# Mutating a minibinder against a DUF5082 domain-containing protein

Target sequence: MSLSEMLHHLHMGIENKRAEFDEMISRLKTAKSNIRTEQDLAQSDIKEIKKPALDSSWKGERGTDFHRHRKDAYSVMHDVVNNEYEKYITEIDQKILHFELKKMELAVASNFAGRAQDVMEKGEDFAKDVKHLIERGWKAL

Starting binder: MKIKKKDLEDDDDEDILERIRKKPFKDKKEEAWEAFLKLGELIFEDGDGKHGEEIYDVYPNLYRRFVKRMRRNPRIYLKVMKKARKLS

Backbone model:
């Protein structure tokens, strides 16, 4: 394999890995959006516990107890929908950031590989030095 | 059927699912169910409530929908995070 072929292969490998990270970021964002949609729907659903309105036969202590228990049930469900769903979203956001940072590191390596290919047209000795630099930069990631 | 031994391929994924299901969701599901039972007791004690039957249908159905959504979100999360971990 020639040095030129090695640099092209390394550059393609870097770009392929960037594409894999892009795809994973897209999947993470879709999952986050789906969880947000389920959260919104659940928040709408749990509001149904506030119906039906009670007529006048529910006045006094029984009516007060019923409203209190409705409020308690709503509070429990609302806490679940907000707290547990946010845990999933927080962890997904952390993973998106992880892959965004890895993608940026590969963008730097890709720029090195592209510039190395341009400079390699000038001479063989310079190409050897550039090859070693790229391999070092790629491994540092 | 015993599900966790058979349907899960990765011990890390099973552990994550178990942590998510076991502690926060189970306790909160039981709290919500207990609150719905107390509402049912009050409606039943009314005895002659004109809308008692309607209320009994609404609240169990609401609880079922709530539980269904709680099951769906762990599945979405675990599926995507399994793929993410393999790529990491």
């Amino acid at each position: 394999m020639s040095l030129s072929e090695m640099l092209h292969h390394l550059h393609m490998g870097i770009e392929n890995k960037r594409a894999e990270f892009d795809e994973m970021i897209s999947r993470l964002k879709t999952a986050k959006s789906n969880i947000r949609t389920e959260q919104d729907l659940a928040q709408s659903d749990i509001k149904e516990i506030k119906k039906p309105a009670l007529d006048s036969s529910w006045k006094g202590e029984r009516g007060t107890d019923f409203h209190r228990h409705r409020k308690d049930a709503y509070s429990v469900m609302h806490d679940v929908v907000n707290n547990e769903y946010e845990k999933y979203i927080t962890e997904i956001d952390q993973k998106i950031l992880h892959f965004e940072l890895k993608k940026m590191e590969l963008a730097v390596a890709s720029n090195f590989a592209g510039r190395a290919q341009d400079v390699m047209e000038k001479g063989e000795d310079f190409a050897k030095d550039v090859k070693h630099l790229i391999e070092r930069g790629w491994k540092a990631l | 059927m015993k599900i966790k031994k058979k349907d899960l391929e990765d011990d890390d994924d099973e552990d994550i699912l178990e942590r998510i299901r076991k502690k926060p969701f189970k306790d909160k599901k039981e709290e919500a169910w207990e609150a719905f039972l107390k509402l049912g007791e009050l409606i039943f004690e009314d005895g002659d409530g004109k809308h008692g039957e309607e209320i009994y249908d609404v609240y169990p159905n609401l609880y079922r929908r709530f539980v269904k959504r709680m099951r769906r979100n762990p599945r979405i999360y675990l599926k995507v995070m399994k793929k993410a971990r393999k790529l990491s």

All structures and binding outcomes here are computed predictions, untested by experiment.

## Trial 1: glutamine in place of Glu45, alanine in place of Leu62

Should these binder mutations count as a gain of binding over the incumbent, the best design so far?

Result: No, a large loss is predicted, and the starting binder remains the incumbent.

The variant has no reliable pose. Beforehand, binder Glu45 grazes target Arg62, while binder Leu62 rests against target Asp45 and Ile49. Losing a charge or shortening a nonpolar side chain could each be responsible.

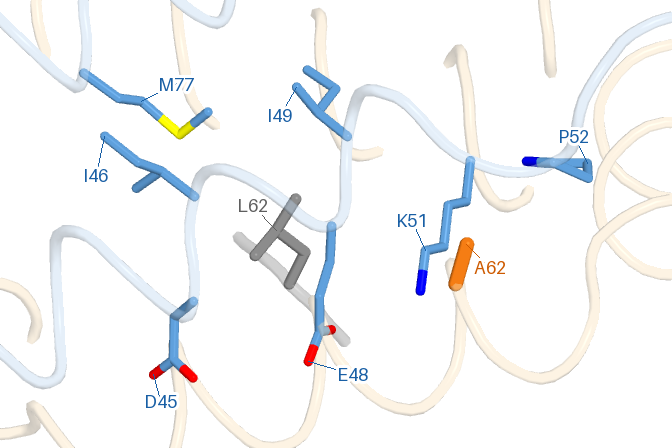
Alanine in place of Leu62, overlaid on the earlier pose near target Asp45 and Ile49, with the old side chain gray, the new one orange and target residues blue. The close-ups each come from a single predicted structure, whose polar contacts are dashed; the text goes by what most predictions agree on, which may be fewer bonds.

## Trial 2: aspartate in place of Leu42, lysine in place of Tyr77

Is binding tighter, looser or the same?

Result: Much looser, as modelled.

No convincing complex forms. In the incumbent, Leu42 on the first helix meets target Asp65 and Phe66. Tyr77, on the second, lies against target Tyr88 and Ile92 and hydrogen-bonds to Glu91. Both mutations bring charge to largely nonpolar contacts, a plausible cost at either site.

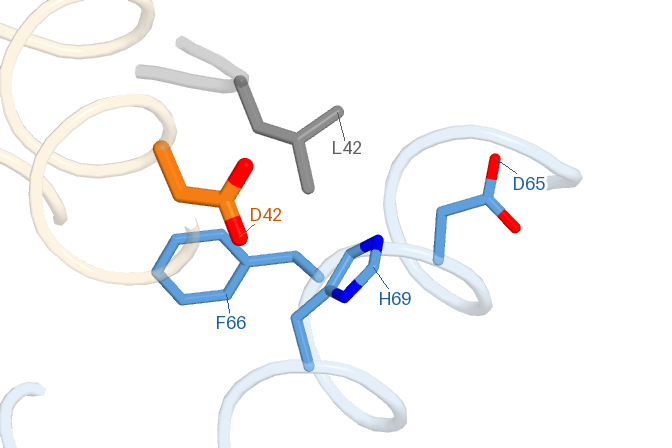
Aspartate in place of Leu42, overlaid on the earlier pose beside target Asp65, Phe66 and His69.

## Trial 3: leucine in place of Ala35

Which tag fits this variant: better, worse or tie?

Result: Worse, by a wide predicted margin.

Binder Ala35, on the first helix, touches target Ala73. Leucine offers more nonpolar surface but needs more room. The variant's placement is too uncertain for contacts to explain the loss.

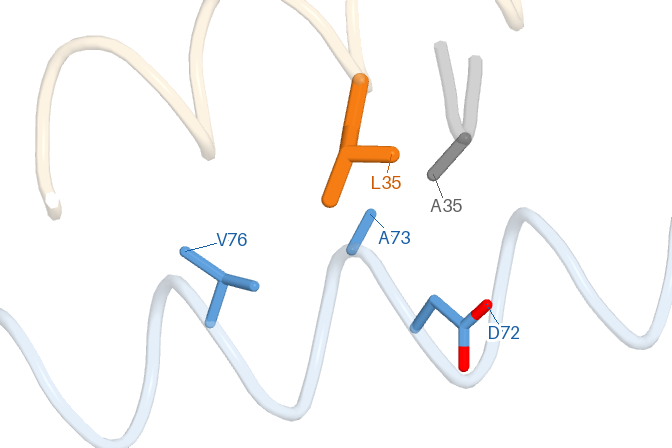
Leucine in place of Ala35, near target Asp72, Ala73 and Val76.

## Trial 4: aspartate in place of Glu45

Does this variant gain binding?

Result: No, it is predicted to lose a great deal.

Aspartate keeps the charge but is one carbon shorter, and no dependable pose emerges. Binder Glu45's faint contact with target Arg62 hardly explains this. Aspartate's weaker preference for helices may contribute.

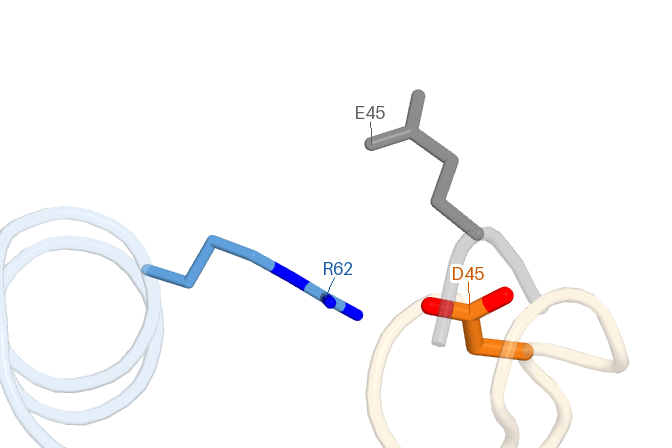
Aspartate in place of Glu45, overlaid on the earlier pose near target Arg62.

## Trial 5: leucine in place of Pro74

What is the verdict: tighter, looser or the same?

Result: Much tighter in the prediction, making this the new incumbent.

Both residues contact target Tyr88. Nearby, binder Val80 gains target Ile92, while binder Asn73 loses Tyr88. These small shifts say little about so large a gain. Proline lacks a backbone hydrogen-bond donor, so leucine may let the second helix settle more comfortably.

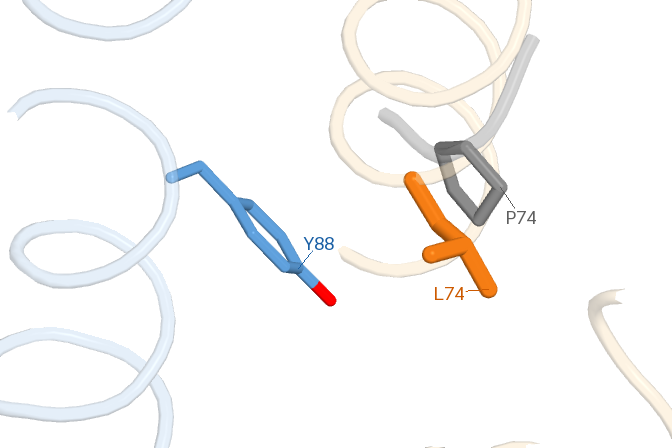
Leucine in place of Pro74, beside target Tyr88.

## Trial 6: leucine in place of Ala35, alanine in place of Asp46

Is this pair better, worse or a tie?

Result: Better, as computed, and both mutations join Leu74 in the incumbent.

Binder Leu35 keeps target Ala73 and adds Asp72. Ala46, like the aspartate before it, touches target Trp58 and Arg62, and binder Met81 picks up target Glu91 and Ile92. Leu35 fared badly in trial 3, so its effect apparently depends on Leu74, Ala46 or both. Neither new mutation earns the credit alone.

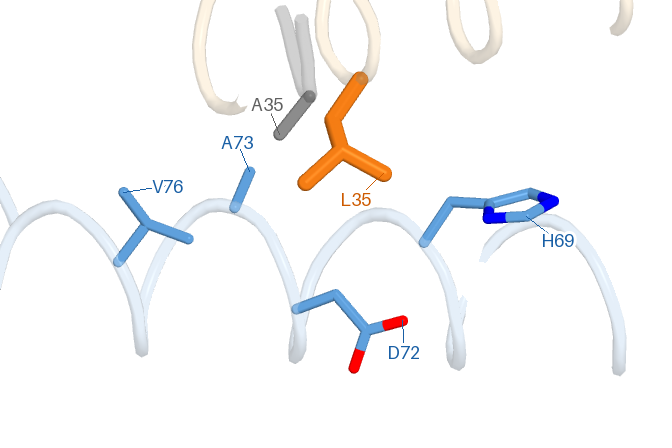
Leucine in place of Ala35, among target His69, Asp72, Ala73 and Val76.

## Trial 7: valine in place of Leu42, asparagine in place of Lys83

Should this be considered a gain-of-binding variant?

Result: No, it loses predicted binding.

The shorter Val42 keeps target Phe66 but drops Asp65, and binder Asp48 loses its hydrogen bond to target Trp58. Asn83 still touches target Met24 and removes a positive charge near Arg27. Any electrostatic relief seems to be outweighed, perhaps by poorer packing.

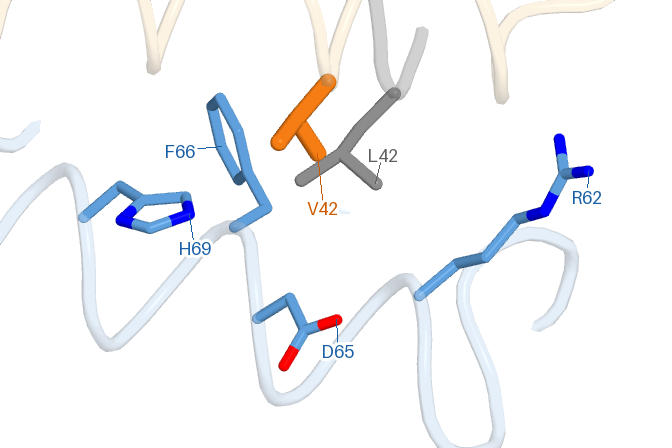
Valine in place of Leu42, near target Asp65, Phe66 and His69.

## Trial 8: glutamine in place of Lys28

Does the binder hold more tightly, more loosely or the same?

Result: Far more loosely, by prediction.

Lys28, on the first helix, forms a salt bridge with target Asp79 and leans on target Val80. Neutral glutamine only brushes target Val76 and Val80. With just one mutation, the lost charge pair and packing are the likely cause.

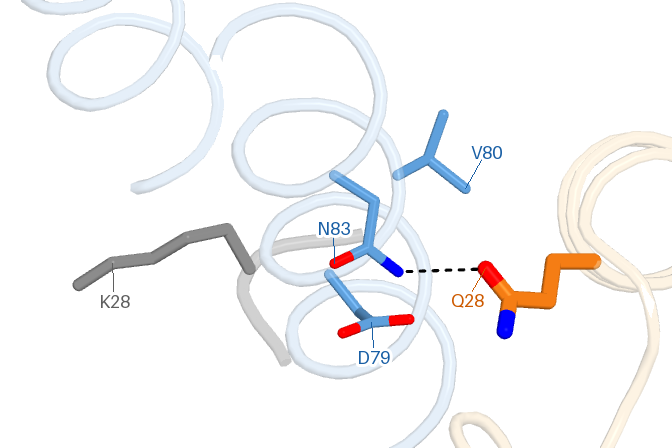
Glutamine in place of Lys28 near target Asp79 and Val80, with the old binder overlaid on the new pose.

## Trial 9: tyrosine in place of Val80

Better, worse or tie?

Result: Much worse in the model.

Binder Val80 nestles among target Arg27, Leu28, Ala31 and Ile92. Tyrosine keeps only Arg27 and Ala31, and binder Lys83 loses target Met24. The ring is probably too big for this hollow, so a larger residue ends up touching less.

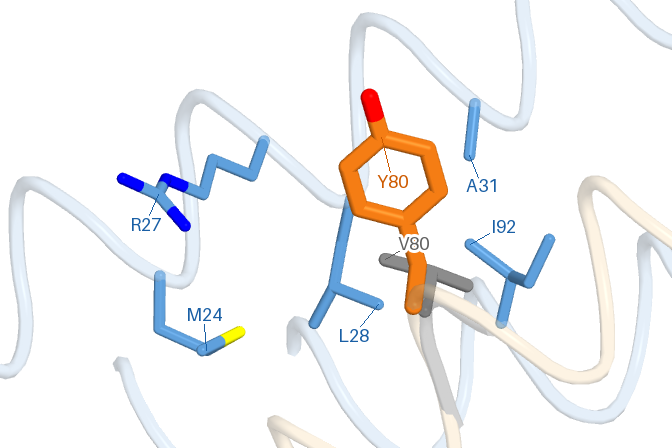
Tyrosine in place of Val80, among target Arg27, Leu28, Ala31 and Ile92.

## Trial 10: phenylalanine in place of both Leu39 and Leu87

Is this a gain of binding?

Result: No, binding is expected to weaken.

Binder Phe39 retains target Phe66, His69 and Arg70 and adds Ile49, while Phe87 keeps target Glu20, Phe21, Met24 and Phe99. However, binder Phe36 loses target Ile49, binder Ile43 loses target Phe66, and the hydrogen bond to target Trp58 disappears. The added bulk may displace neighbors that already fit.

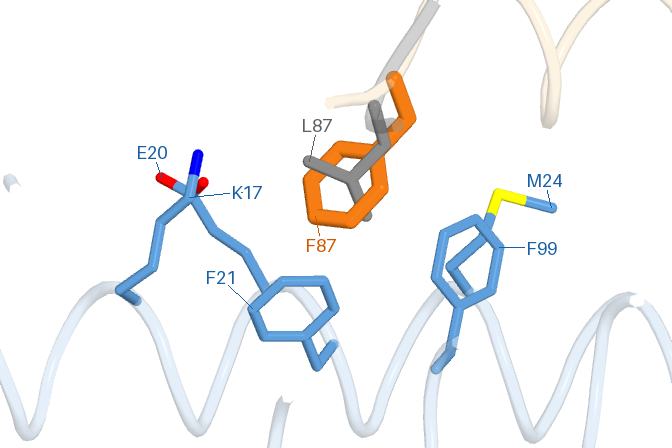
Phenylalanine in place of Leu87, near target Glu20, Phe21, Met24 and Phe99.

## Trial 11: leucine in place of both Ile43 and Tyr77

Tighter, looser or the same?

Result: About the same predicted binding, so the incumbent stays.

Binder Leu43 preserves contact with target Trp58 and Phe66. Leu77 keeps target Tyr88 and Ile92 but gives up Glu91. Unless the mutations offset each other, nonpolar packing at position 77 seems to matter more than tyrosine's hydrogen bond.

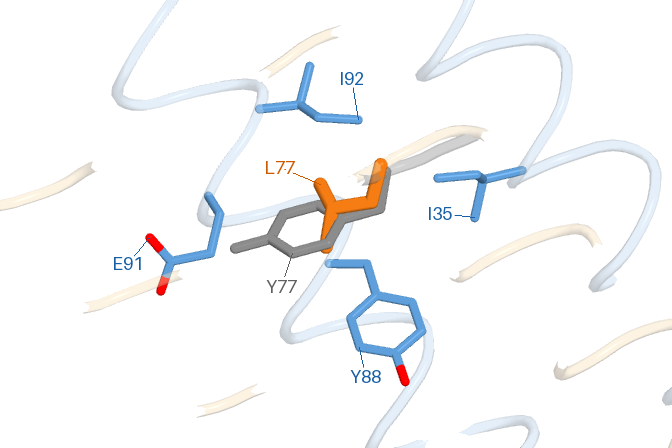
Leucine in place of Tyr77, near target Tyr88, Glu91 and Ile92.

## Trial 12: phenylalanine in place of Glu54

How should this variant be tagged: better, worse or tie?

Result: Far worse, as predicted.

Binder Glu54 touches Pro52 in a target loop. Phenylalanine instead meets target Phe66, His69, Arg70 and Ala73 as the binder shifts, and binder Lys28 loses its salt bridge to target Asp79. The ring may favor a competing pose at the expense of established contacts.

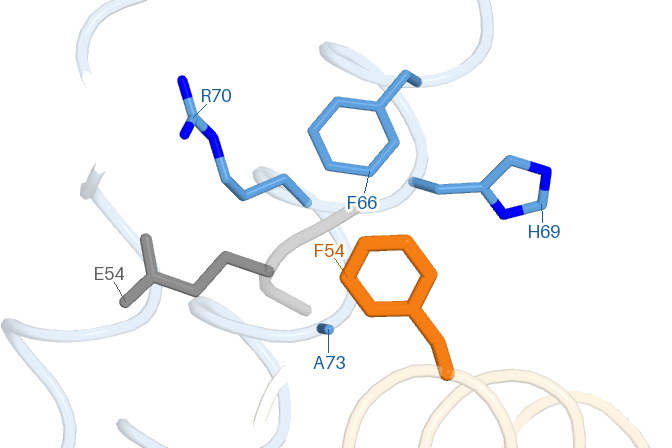
Phenylalanine in place of Glu54 near target Phe66, His69, Arg70 and Ala73, with the old binder overlaid on the new pose.

## Trial 13: threonine in place of Ile43, isoleucine in place of Val58

Do these mutations gain binding?

Result: No, the computed binding falls.

Binder Ile43 sits against target Trp58 and Phe66, which the smaller, polar threonine scarcely reaches. Binder position 58 trades a glancing contact with target Glu48 for packing against Pro52. Leaving the aromatic rings less covered is a plausible cost, though neither mutation is tested alone.

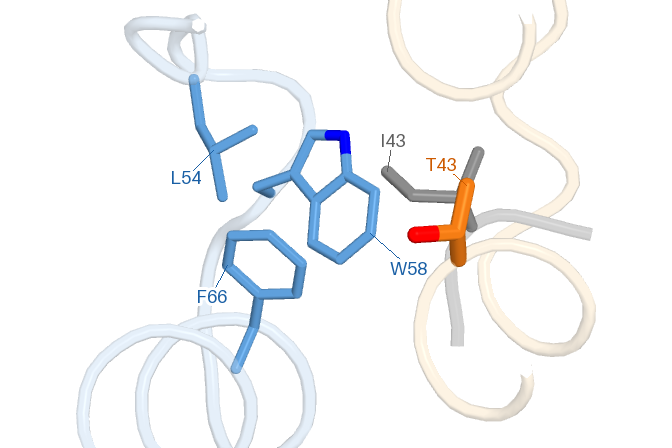
Threonine in place of Ile43, near target Leu54, Trp58 and Phe66.

## Trial 14: aspartate in place of Tyr77

Does binding tighten, loosen or hold steady?

Result: It loosens greatly in the prediction.

No trustworthy pose remains. Aspartate removes the ring that covers target Tyr88 and Ile92 and would put a negative charge near target Glu91. Lost packing and repulsion probably both contribute.

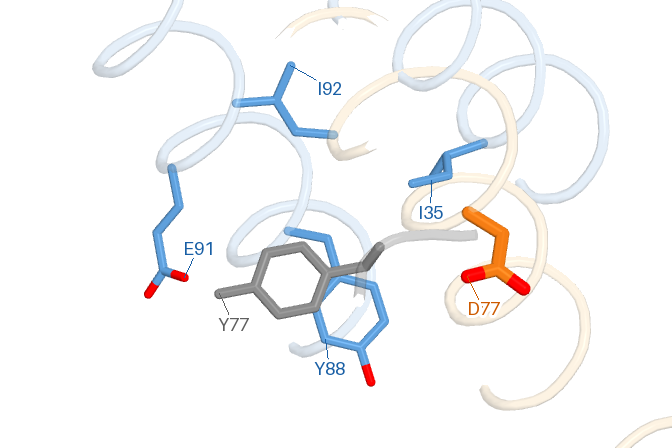
Aspartate in place of Tyr77, overlaid on the earlier pose near target Tyr88, Glu91 and Ile92.

## Trial 15: serine in place of Met70, glycine in place of Tyr77

Is the tag better, worse or tie?

Result: Worse, with a large predicted loss.

The binder cannot be placed reliably. In the incumbent, Met70 contacts target Val80, and its backbone hydrogen-bonds to target Tyr85. Serine offers little nonpolar surface, while glycine removes the side chain facing target Tyr88 and may loosen the helix. Either could do the damage.

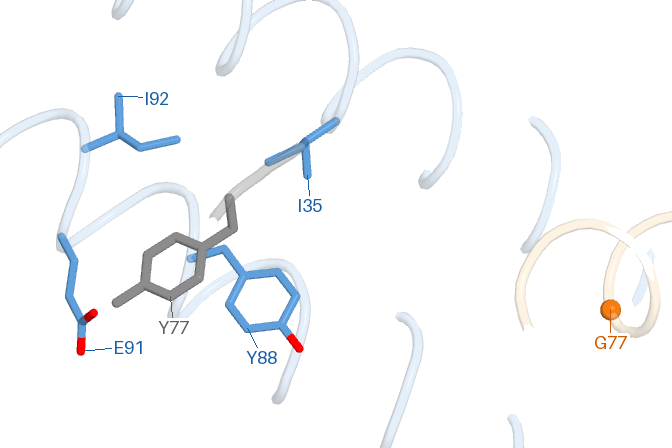
Glycine in place of Tyr77, overlaid on the earlier pose near target Tyr88, Glu91 and Ile92.

## Trial 16: lysine in place of His51, tryptophan in place of Tyr77

Should this pair count as a gain of binding?

Result: No, a loss is predicted.

Binder position 51 exchanges packing on target Pro52 and Leu54 for a salt bridge with Asp55. Trp77 keeps tyrosine's packing partners, adds target Ile35, and hydrogen-bonds to the backbone of Tyr88 instead of to Glu91. Binder Met81 loses target Ile92. The new contacts apparently fail to repay those surrendered.

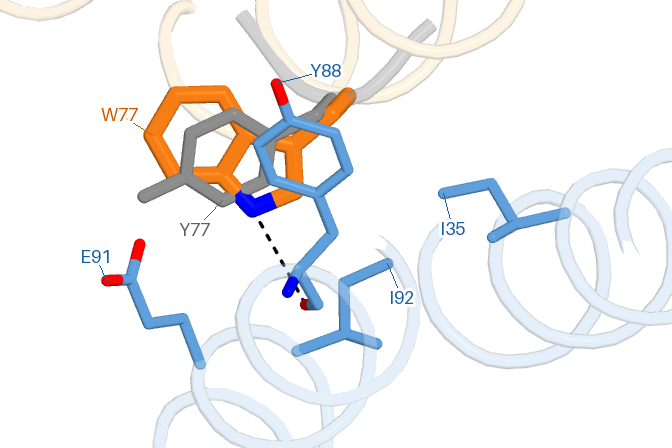
Tryptophan in place of Tyr77, among target Ile35, Tyr88, Glu91 and Ile92.

## Trial 17: glutamate in place of Pro24, alanine in place of Leu87

Is the verdict tighter, looser or the same?

Result: Tighter, as modelled, and both mutations are kept.

Binder Pro24 has no lasting target contact, whereas glutamate forms a salt bridge with target Lys87, despite lying near Glu84. Binder Arg21 also engages target Tyr88 and pairs with Glu91, although close to the like-charged Lys87. Binder Ala87 keeps target Met24 and Phe99 but releases Glu20 and Phe21. The new salt bridges may drive the gain, but the mutations are not separated.

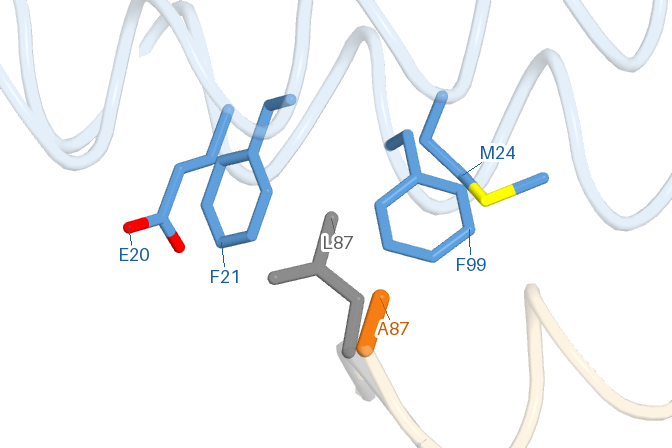
Alanine in place of Leu87, near target Glu20, Phe21, Met24 and Phe99.

## The overall best design

Final sequence: MKIKKKDLEDDDDEDILERIRKKEFKDKKEEAWELFLKLGELIFEAGDGKHGEEIYDVYPNLYRRFVKRMRRNLRIYLKVMKKARKAS

This binder carries Glu24, Leu35, Ala46, Leu74 and Ala87. Its interface is confidently modelled, and its predicted binding is far better than the start's.

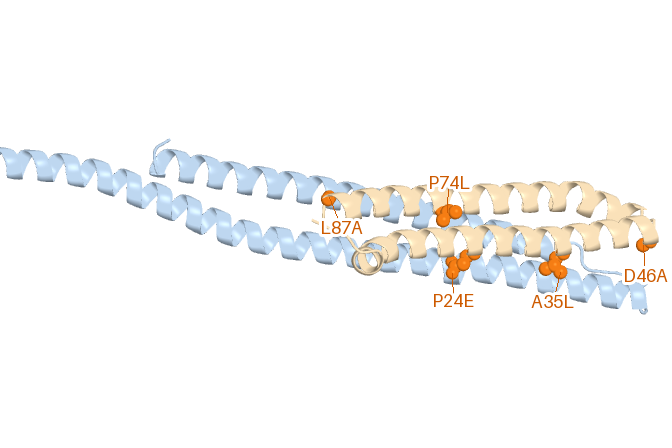
The final complex, with the target pale blue, the binder pale orange and mutated side chains as orange spheres.

## What this target wants

The predictions favor two helices presenting well-fitted nonpolar side chains. On the binder's first helix, Leu39, Leu42 and a leucine or isoleucine at 43 cover target Phe66 and its neighbors. On the second, position 77 suits tyrosine, or apparently leucine, against target Tyr88, and position 80 suits a compact valine near target Leu28 and Ile92.

Charge is favored where it finds a partner, most clearly binder Lys28 with target Asp79. Binder Glu24 and Arg21 pair with target Lys87 and Glu91, while binder Arg65, Arg69 and Arg72, never mutated, meet the acidic stretch of target Glu38, Asp45 and Glu48.

The predictions disfavor charge or glycine at binder position 77, large rings at 54 and 80, and replacing Glu45 in the starting design. Both proline replacements appear in improved variants, though only Leu74 is tested alone, and Leu35 appears in a predicted gain only alongside Leu74 and Ala46.